The target was a bacterial protein containing a DUF615 domain, and the sequence we had may be just one domain of it. The site in question was a largely helical surface, with charged and hydrophobic side chains lying next to each other. The binder was a nanobody, numbered here sequentially along its chain, without an antibody numbering scheme.

Here is the target sequence: MRDDHGPDDESRQPEELKKSKTMRKKEMLELQKLGERLIDLPASYLKKSGIPGELLEAVLAAKKISTFGARKRQRQYIGAIMREVDPDLIRRTLDEFGQTAMK

And here is the starting nanobody: EVQLVESGGGLVQPGGSLRLSCAASDYTLSSTIFGWYRQAPGKGREFVAAIASLGITAYADSVKGRFTISRDNSKNTVYLQMNSLRAEDTAVYYCAARDVEDLEFKYWGQGTQVTVSS

Predicted starting complex, target first:
Amino acid sequence: MRDDHGPDDESRQPEELKKSKTMRKKEMLELQKLGERLIDLPASYLKKSGIPGELLEAVLAAKKISTFGARKRQRQYIGAIMREVDPDLIRRTLDEFGQTAMK
Amino acid sequence: EVQLVESGGGLVQPGGSLRLSCAASDYTLSSTIFGWYRQAPGKGREFVAAIASLGITAYADSVKGRFTISRDNSKNTVYLQMNSLRAEDTAVYYCAARDVEDLEFKYWGQGTQVTVSS
Repeated sequence: MRDDHGPDDESRQPEELKKSKTMRKKEMLELQKLGERLIDLPASYLKKSGIPGELLEAVLAAKKISTFGARKRQRQYIGAIMREVDPDLIRRTLDEFGQTAMK
Repeated sequence: EVQLVESGGGLVQPGGSLRLSCAASDYTLSSTIFGWYRQAPGKGREFVAAIASLGITAYADSVKGRFTISRDNSKNTVYLQMNSLRAEDTAVYYCAARDVEDLEFKYWGQGTQVTVSS
């Protein structure tokens, strides 16, 4: 199997799949970081921001967690929810907070 | 109560640079937003920059690209790096702090004078 470049699978797909998995891992990490930033926003602001309800609840819960392990698990859960969320909505929410509420 | 002490002001030529420091004490690091405001003679106090605990920043349009706010939580210090200074940047600069859950900055330093003059 020296030149294993089957139709859309093995030799080309391993390299392409590896790059795709690396890009997806990087994207997932960036999504988690993006969602975690919401924890620093005021609860009153978050409730008015229009972010999806499941994300809102997860972020509000994270604000109440004081132990390191539980907080880390909650941050990972937020990351998972972020896979279902339009990240540009979250970026706009954070940017608007910076431009208006931080001033 | 939060206490804030600014330093680093002075006289500088147009195009020059200054770095302001704000030493902070008696605050909760993880929930405190720091800001810089300035007030020129005869004008109201104007927003310059702010930074939250996780690094979210905001800048006034007039200073974007020239000023950079940063914080060093290990030193309880907030910085304002001011580059490409102009005469209109002349003002008393105030460090300010608020809890993230508050709507307004409640704690203020005494101010440090920055004068940009040829």

All the structures and effects you will hear about came from a structural model, so they are plausible predictions that nobody has verified. A script chose the swaps, and each mutant was built on the running best and compared with it. We began with a design that the model could not place on the target with confidence.

The first mutant carried two swaps in the binder's CDR2, L to Q at position 54 and A to R at position 58, and it ranked worse. Both added polar groups, but neither design had a dependable pose, and we could not assign the loss to either swap.

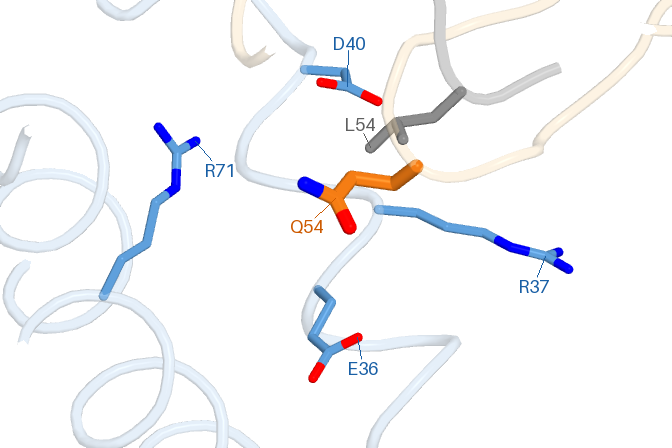
L to Q at binder position 54, with the old side chain in gray, the new one in orange, and target residues E36, R37, D40 and R71 in blue. These views use one predicted model apiece and draw its polar contacts as dashes; the text follows the consensus of the predictions, so the two can differ.

Next came A to L at position 50, also in CDR2, which underperformed in silico. A methyl group became a larger, branched hydrophobic side chain. With the placement still uncertain, there were no contacts to explain the result.

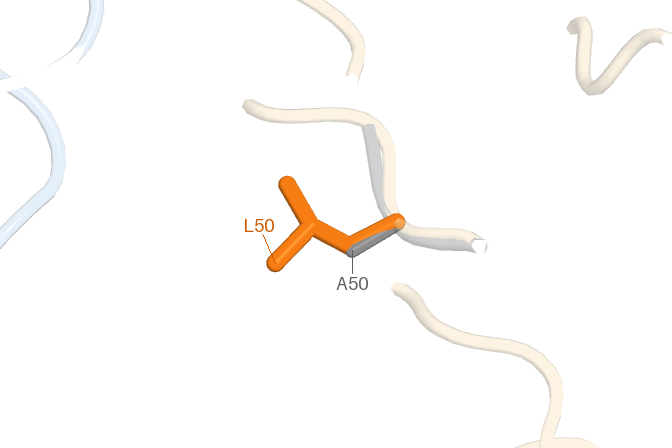
A to L at position 50, with the old binder overlaid on the new pose and no target residue near enough to draw.

In CDR3, R to L at position 98 came out behind in the prediction. The swap removed a positive charge and its hydrogen bond donors, though we could not tell what the arginine had been touching, if anything.

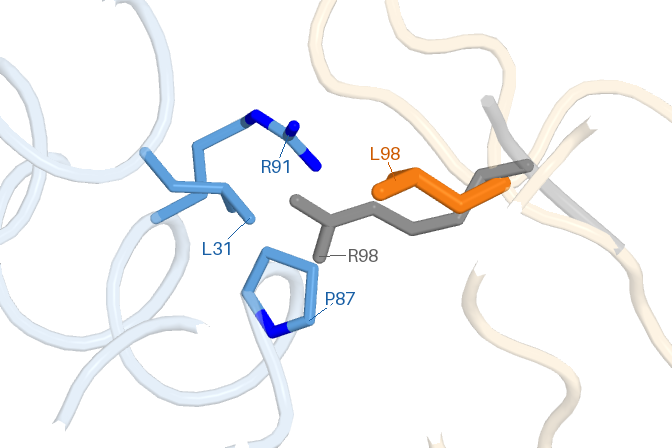
R to L at position 98, with the old binder overlaid on the new pose, near target L31, P87 and R91.

Further along that loop, E to T at position 101 ranked worse. A long acidic side chain gave way to a short neutral one, and the binder remained without a clear position on the target.

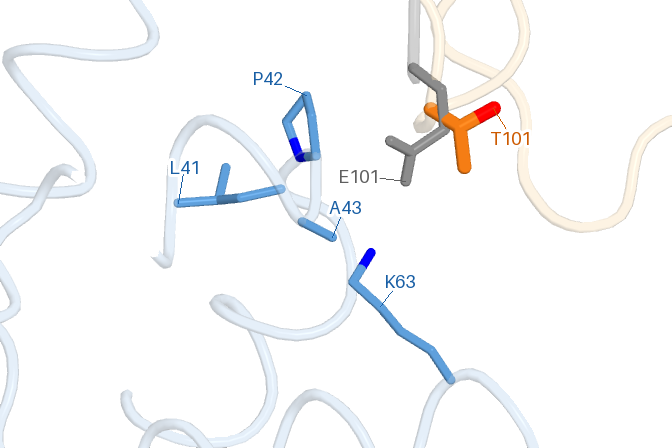
E to T at position 101, with target L41, P42, A43 and K63.

With R to H at position 98, the modelled interaction got weaker. Histidine is polar but shorter than arginine and mostly uncharged, so keeping some polarity in CDR3 was evidently not enough. The pose again offered no explanation.

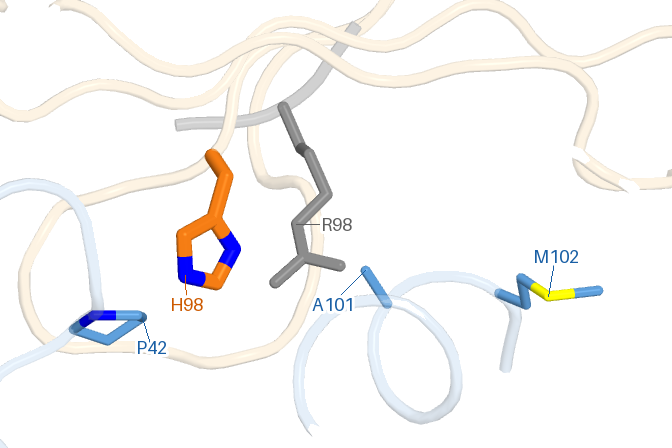
R to H at position 98, with target P42, A101 and M102.

The next mutant combined I to R at position 33, in CDR1, with Y to F at position 59, in CDR2, and it underperformed in silico. One swap charged a hydrophobic position and the other removed a hydroxyl. Without a reliable interface, we could not separate their effects.

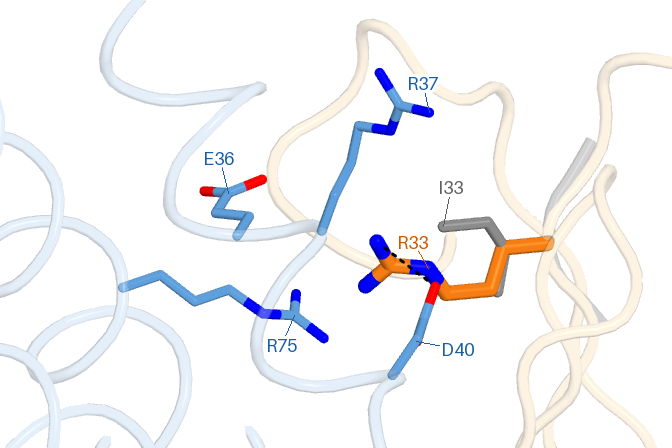
I to R at position 33, with the old binder overlaid on the new pose, near target E36, R37, D40 and R75.

V to L at position 100 ranked about the same as the running best. This CDR3 side chain grew by one carbon and stayed hydrophobic, a mild change that left the docking unresolved.

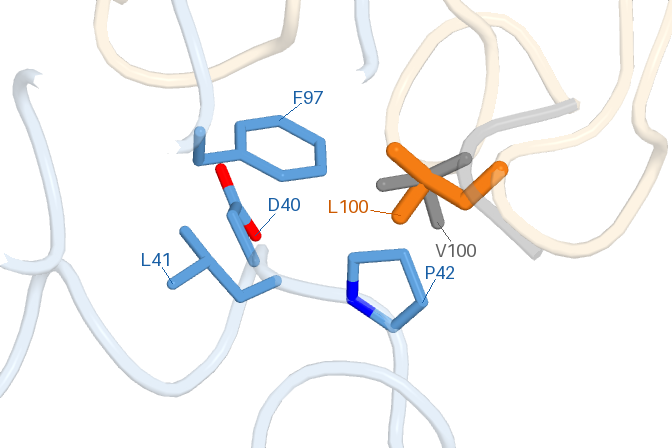
V to L at position 100, with target D40, L41, P42 and F97.

Beside it, E to N at position 101 came out level in the prediction. Like threonine, asparagine removed the negative charge, so charge alone could not account for the earlier loss at this position. No trustworthy pose emerged.

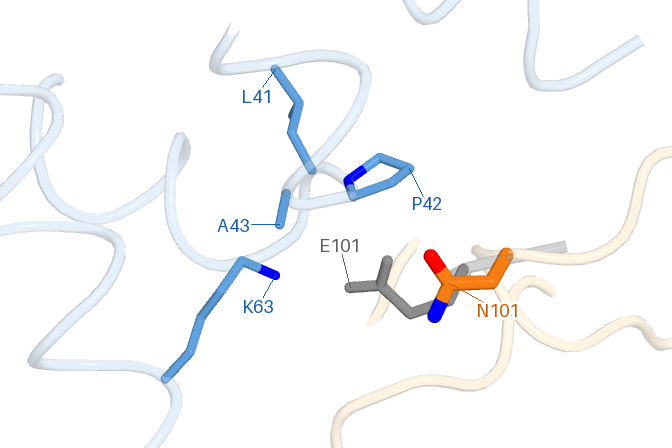
E to N at position 101, with target L41, P42, A43 and K63.

In CDR1, S to T at position 30 left the modelled interaction essentially unchanged. The swap kept the hydroxyl and added a methyl group, and the model was still unsure where the binder sat.

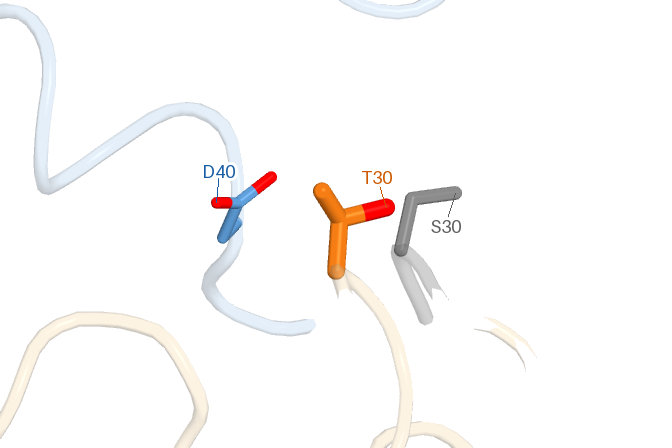
S to T at position 30, with target D40.

Y to Q at position 59 also ranked about the same. Trading this CDR2 aromatic ring for a flexible amide seemed to matter little, at least in a binder with no settled placement.

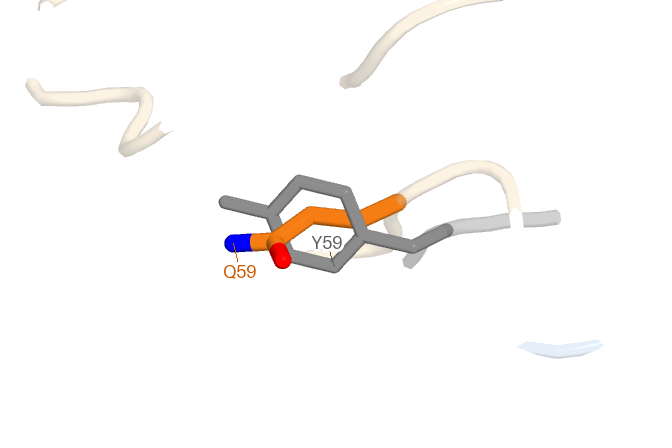
Y to Q at position 59, with no target residue within drawing distance.

Staying in CDR2, I to Q at position 56 came out behind in the prediction. A branched hydrocarbon became a polar side chain, and once more we had no credible contacts to interpret.

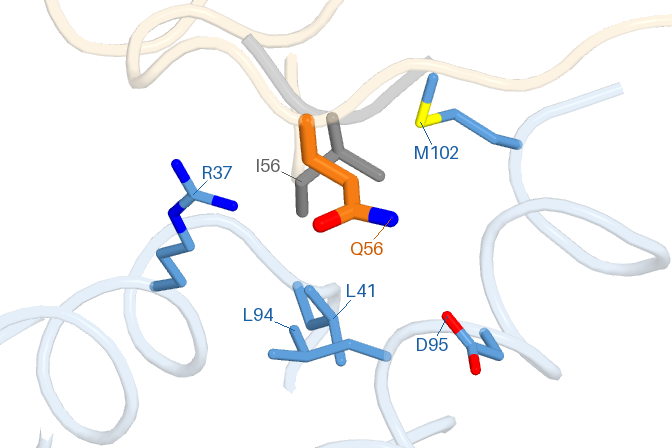
I to Q at position 56, with target R37, L41, L94, D95 and M102.

Back in CDR3, R to V at position 98 underperformed in silico. Leucine, histidine and valine had now all fallen short of arginine. That suggested its length or charge was useful, although the uncertain poses could not show how.

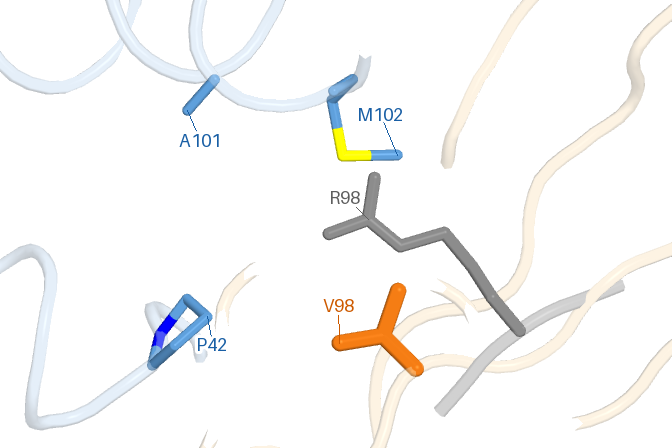
R to V at position 98, with target P42, A101 and M102.

For E to H at position 101, the modelled interaction got weaker. An imidazole ring replaced the CDR3 carboxylate, and no firm pose appeared to tell us why. The starting design was still the running best.

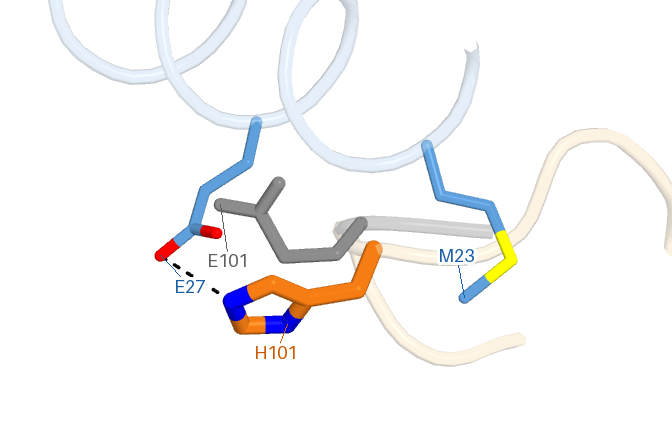
E to H at position 101, with the old binder overlaid on the new pose, near target M23 and E27.

Then came I to W at position 56, which outperformed the running best in silico. Where the isoleucine design had no dependable placement, we now had an interface to read. The CDR2 tryptophan lay against target R37 and D40 and made a hydrogen bond to D40.

Tryptophan offers a broad, flat face that can rest against an arginine, along with a ring NH that can donate a hydrogen bond. Glutamine could donate too, but had no such face, so the large ring was probably what helped. This mutant became the running best.

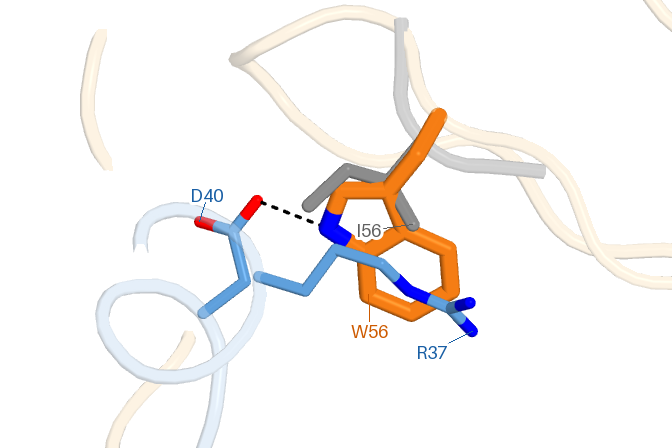
I to W at position 56, with the old binder overlaid on the new pose, near target R37 and D40.

On that background, A to G at position 52 ranked better. The CDR2 alanine had pressed against target D40, whereas the glycine hardly grazed it. Meanwhile, binder I33 gained contact with D40, binder R98 formed a hydrogen bond to the backbone of D40, and the framework residue Y37 met target M102.

So notice that less contact at one position went with more contact elsewhere. Removing the methyl may have made room for the aspartate, or let the loop bend more freely. The glycine was carried forward along with W56.

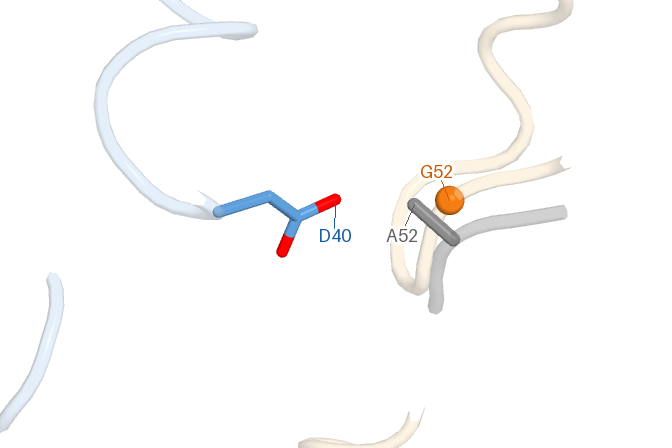
A to G at position 52, with target D40.

The next mutant paired L to Y at position 54 with Y to M at position 59, both in CDR2, and it came out far ahead in the prediction. The leucine had touched only target I39. The tyrosine kept that contact, reached D40, R71 and R75 as well, and formed a hydrogen bond to D40 through its backbone. Position 59 had no consistent contact with the target before or after.

The whole pose also moved. Binder I33 left target D40 for F97, and binder A50 came against target M102. Binder Y37 exchanged its packing on M102 for a hydrogen bond to that residue's backbone, while binder S53 lost a hydrogen bond to D40.

An aromatic ring with a polar tip suits a patch where an isoleucine meets two arginines, which made the tyrosine the likelier contributor. But neither swap was tested alone, so that remained an inference. Both went into the new running best.

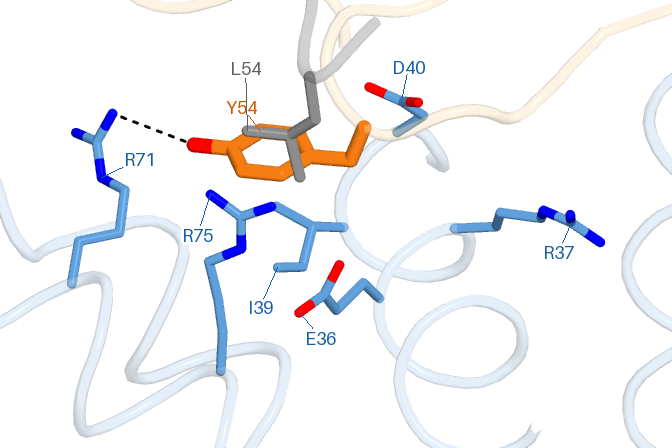
L to Y at position 54, with target E36, R37, I39, D40, R71 and R75.

With Y to W at position 54, the modelled interaction got far weaker. The tryptophan still lay against target I39, R71 and R75, and it added E36 and A62. However, it lost the tyrosine's packing on D40 and the backbone hydrogen bond to it.

The pose shifted, undoing several of the previous changes. Binder I33 went from target F97 back to D40, binder S53 regained its hydrogen bond to D40, and binder Y37 returned to packing on M102 instead of bonding to its backbone. Binder F47 lost M102. The double ring was probably too bulky to sit as tyrosine had, even though it touched more residues. We kept Y54.

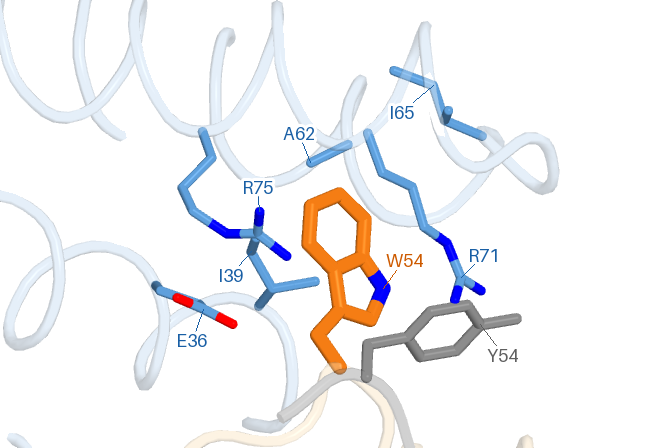
Y to W at position 54, with the old binder overlaid on the new pose, near target E36, I39, A62, I65, R71 and R75.

W to V at position 56 ranked far worse. In the running best, this tryptophan now spanned target R37, D40, L41, L94, F97, G98 and M102, with a hydrogen bond to the backbone of L94. Valine kept R37, D40, F97 and M102, and the bond from its own backbone to D40. It fell short of L41, L94 and G98, and its side chain had no donor for L94.

Elsewhere, binder F47 and F105 lost target M102, and binder Y37 lost its hydrogen bond there. New contacts from binder I33 to M102, Y54 to E36 and A58 to G98 did not compensate. Since isoleucine and glutamine had also trailed tryptophan, this position seemed to need the reach of the large ring, perhaps together with its NH.

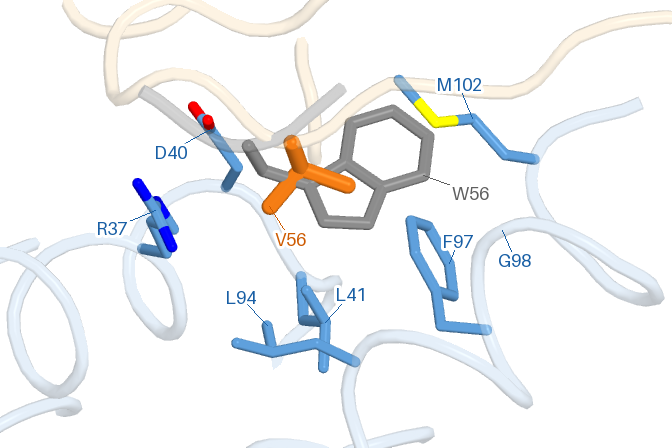
W to V at position 56, with target R37, D40, L41, L94, F97, G98 and M102.

The best design overall therefore carried four swaps, all in CDR2: A to G at position 52, L to Y at position 54, I to W at position 56 and Y to M at position 59. It ranked far better than the start, and its predicted interface was confident.

Here is its sequence: EVQLVESGGGLVQPGGSLRLSCAASDYTLSSTIFGWYRQAPGKGREFVAAIGSYGWTAMADSVKGRFTISRDNSKNTVYLQMNSLRAEDTAVYYCAARDVEDLEFKYWGQGTQVTVSS

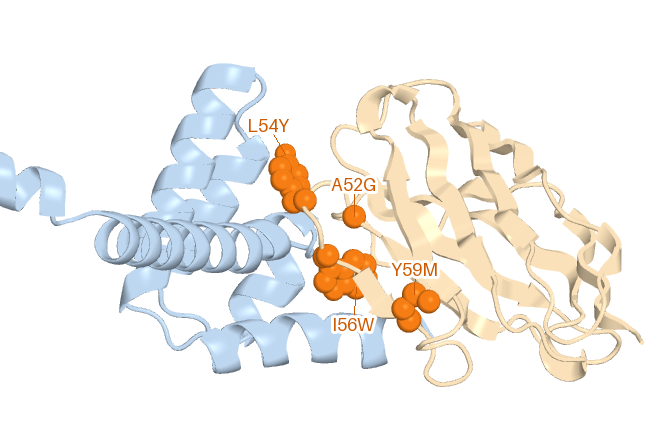
The whole final complex, with the target in pale blue, the binder in pale orange and the side chains that differ from the start as orange spheres.

So what did this target want from a binder? The predictions favored a CDR2 wrapped around target D40, with hydrogen bonds from the backbone of binder residues 53 through 56 and a space-saving glycine at 52. They favored tyrosine at 54, against target I39, R71 and R75, and tryptophan at 56, reaching from R37 to the hydrophobic patch of L41, L94, F97 and M102.

Around that core, the model placed hydrophobic binder residues F47, A50 and F105 on target M102, with Y37 bonding to its backbone, and I33 on target F97. In CDR3, V100 rested on target D40 and L41, while E101 touched P42, bonded to the backbone of A43 and made a salt bridge with K63. These supporting residues were not swapped once the pose was confident, so their requirements were less certain.

The predictions argued against a smaller side chain at 56, against tryptophan at 54 and, more tentatively, against replacing binder R98. Above all, they favored two aromatics, each sized for its own patch, on a loop whose backbone stayed close to target D40.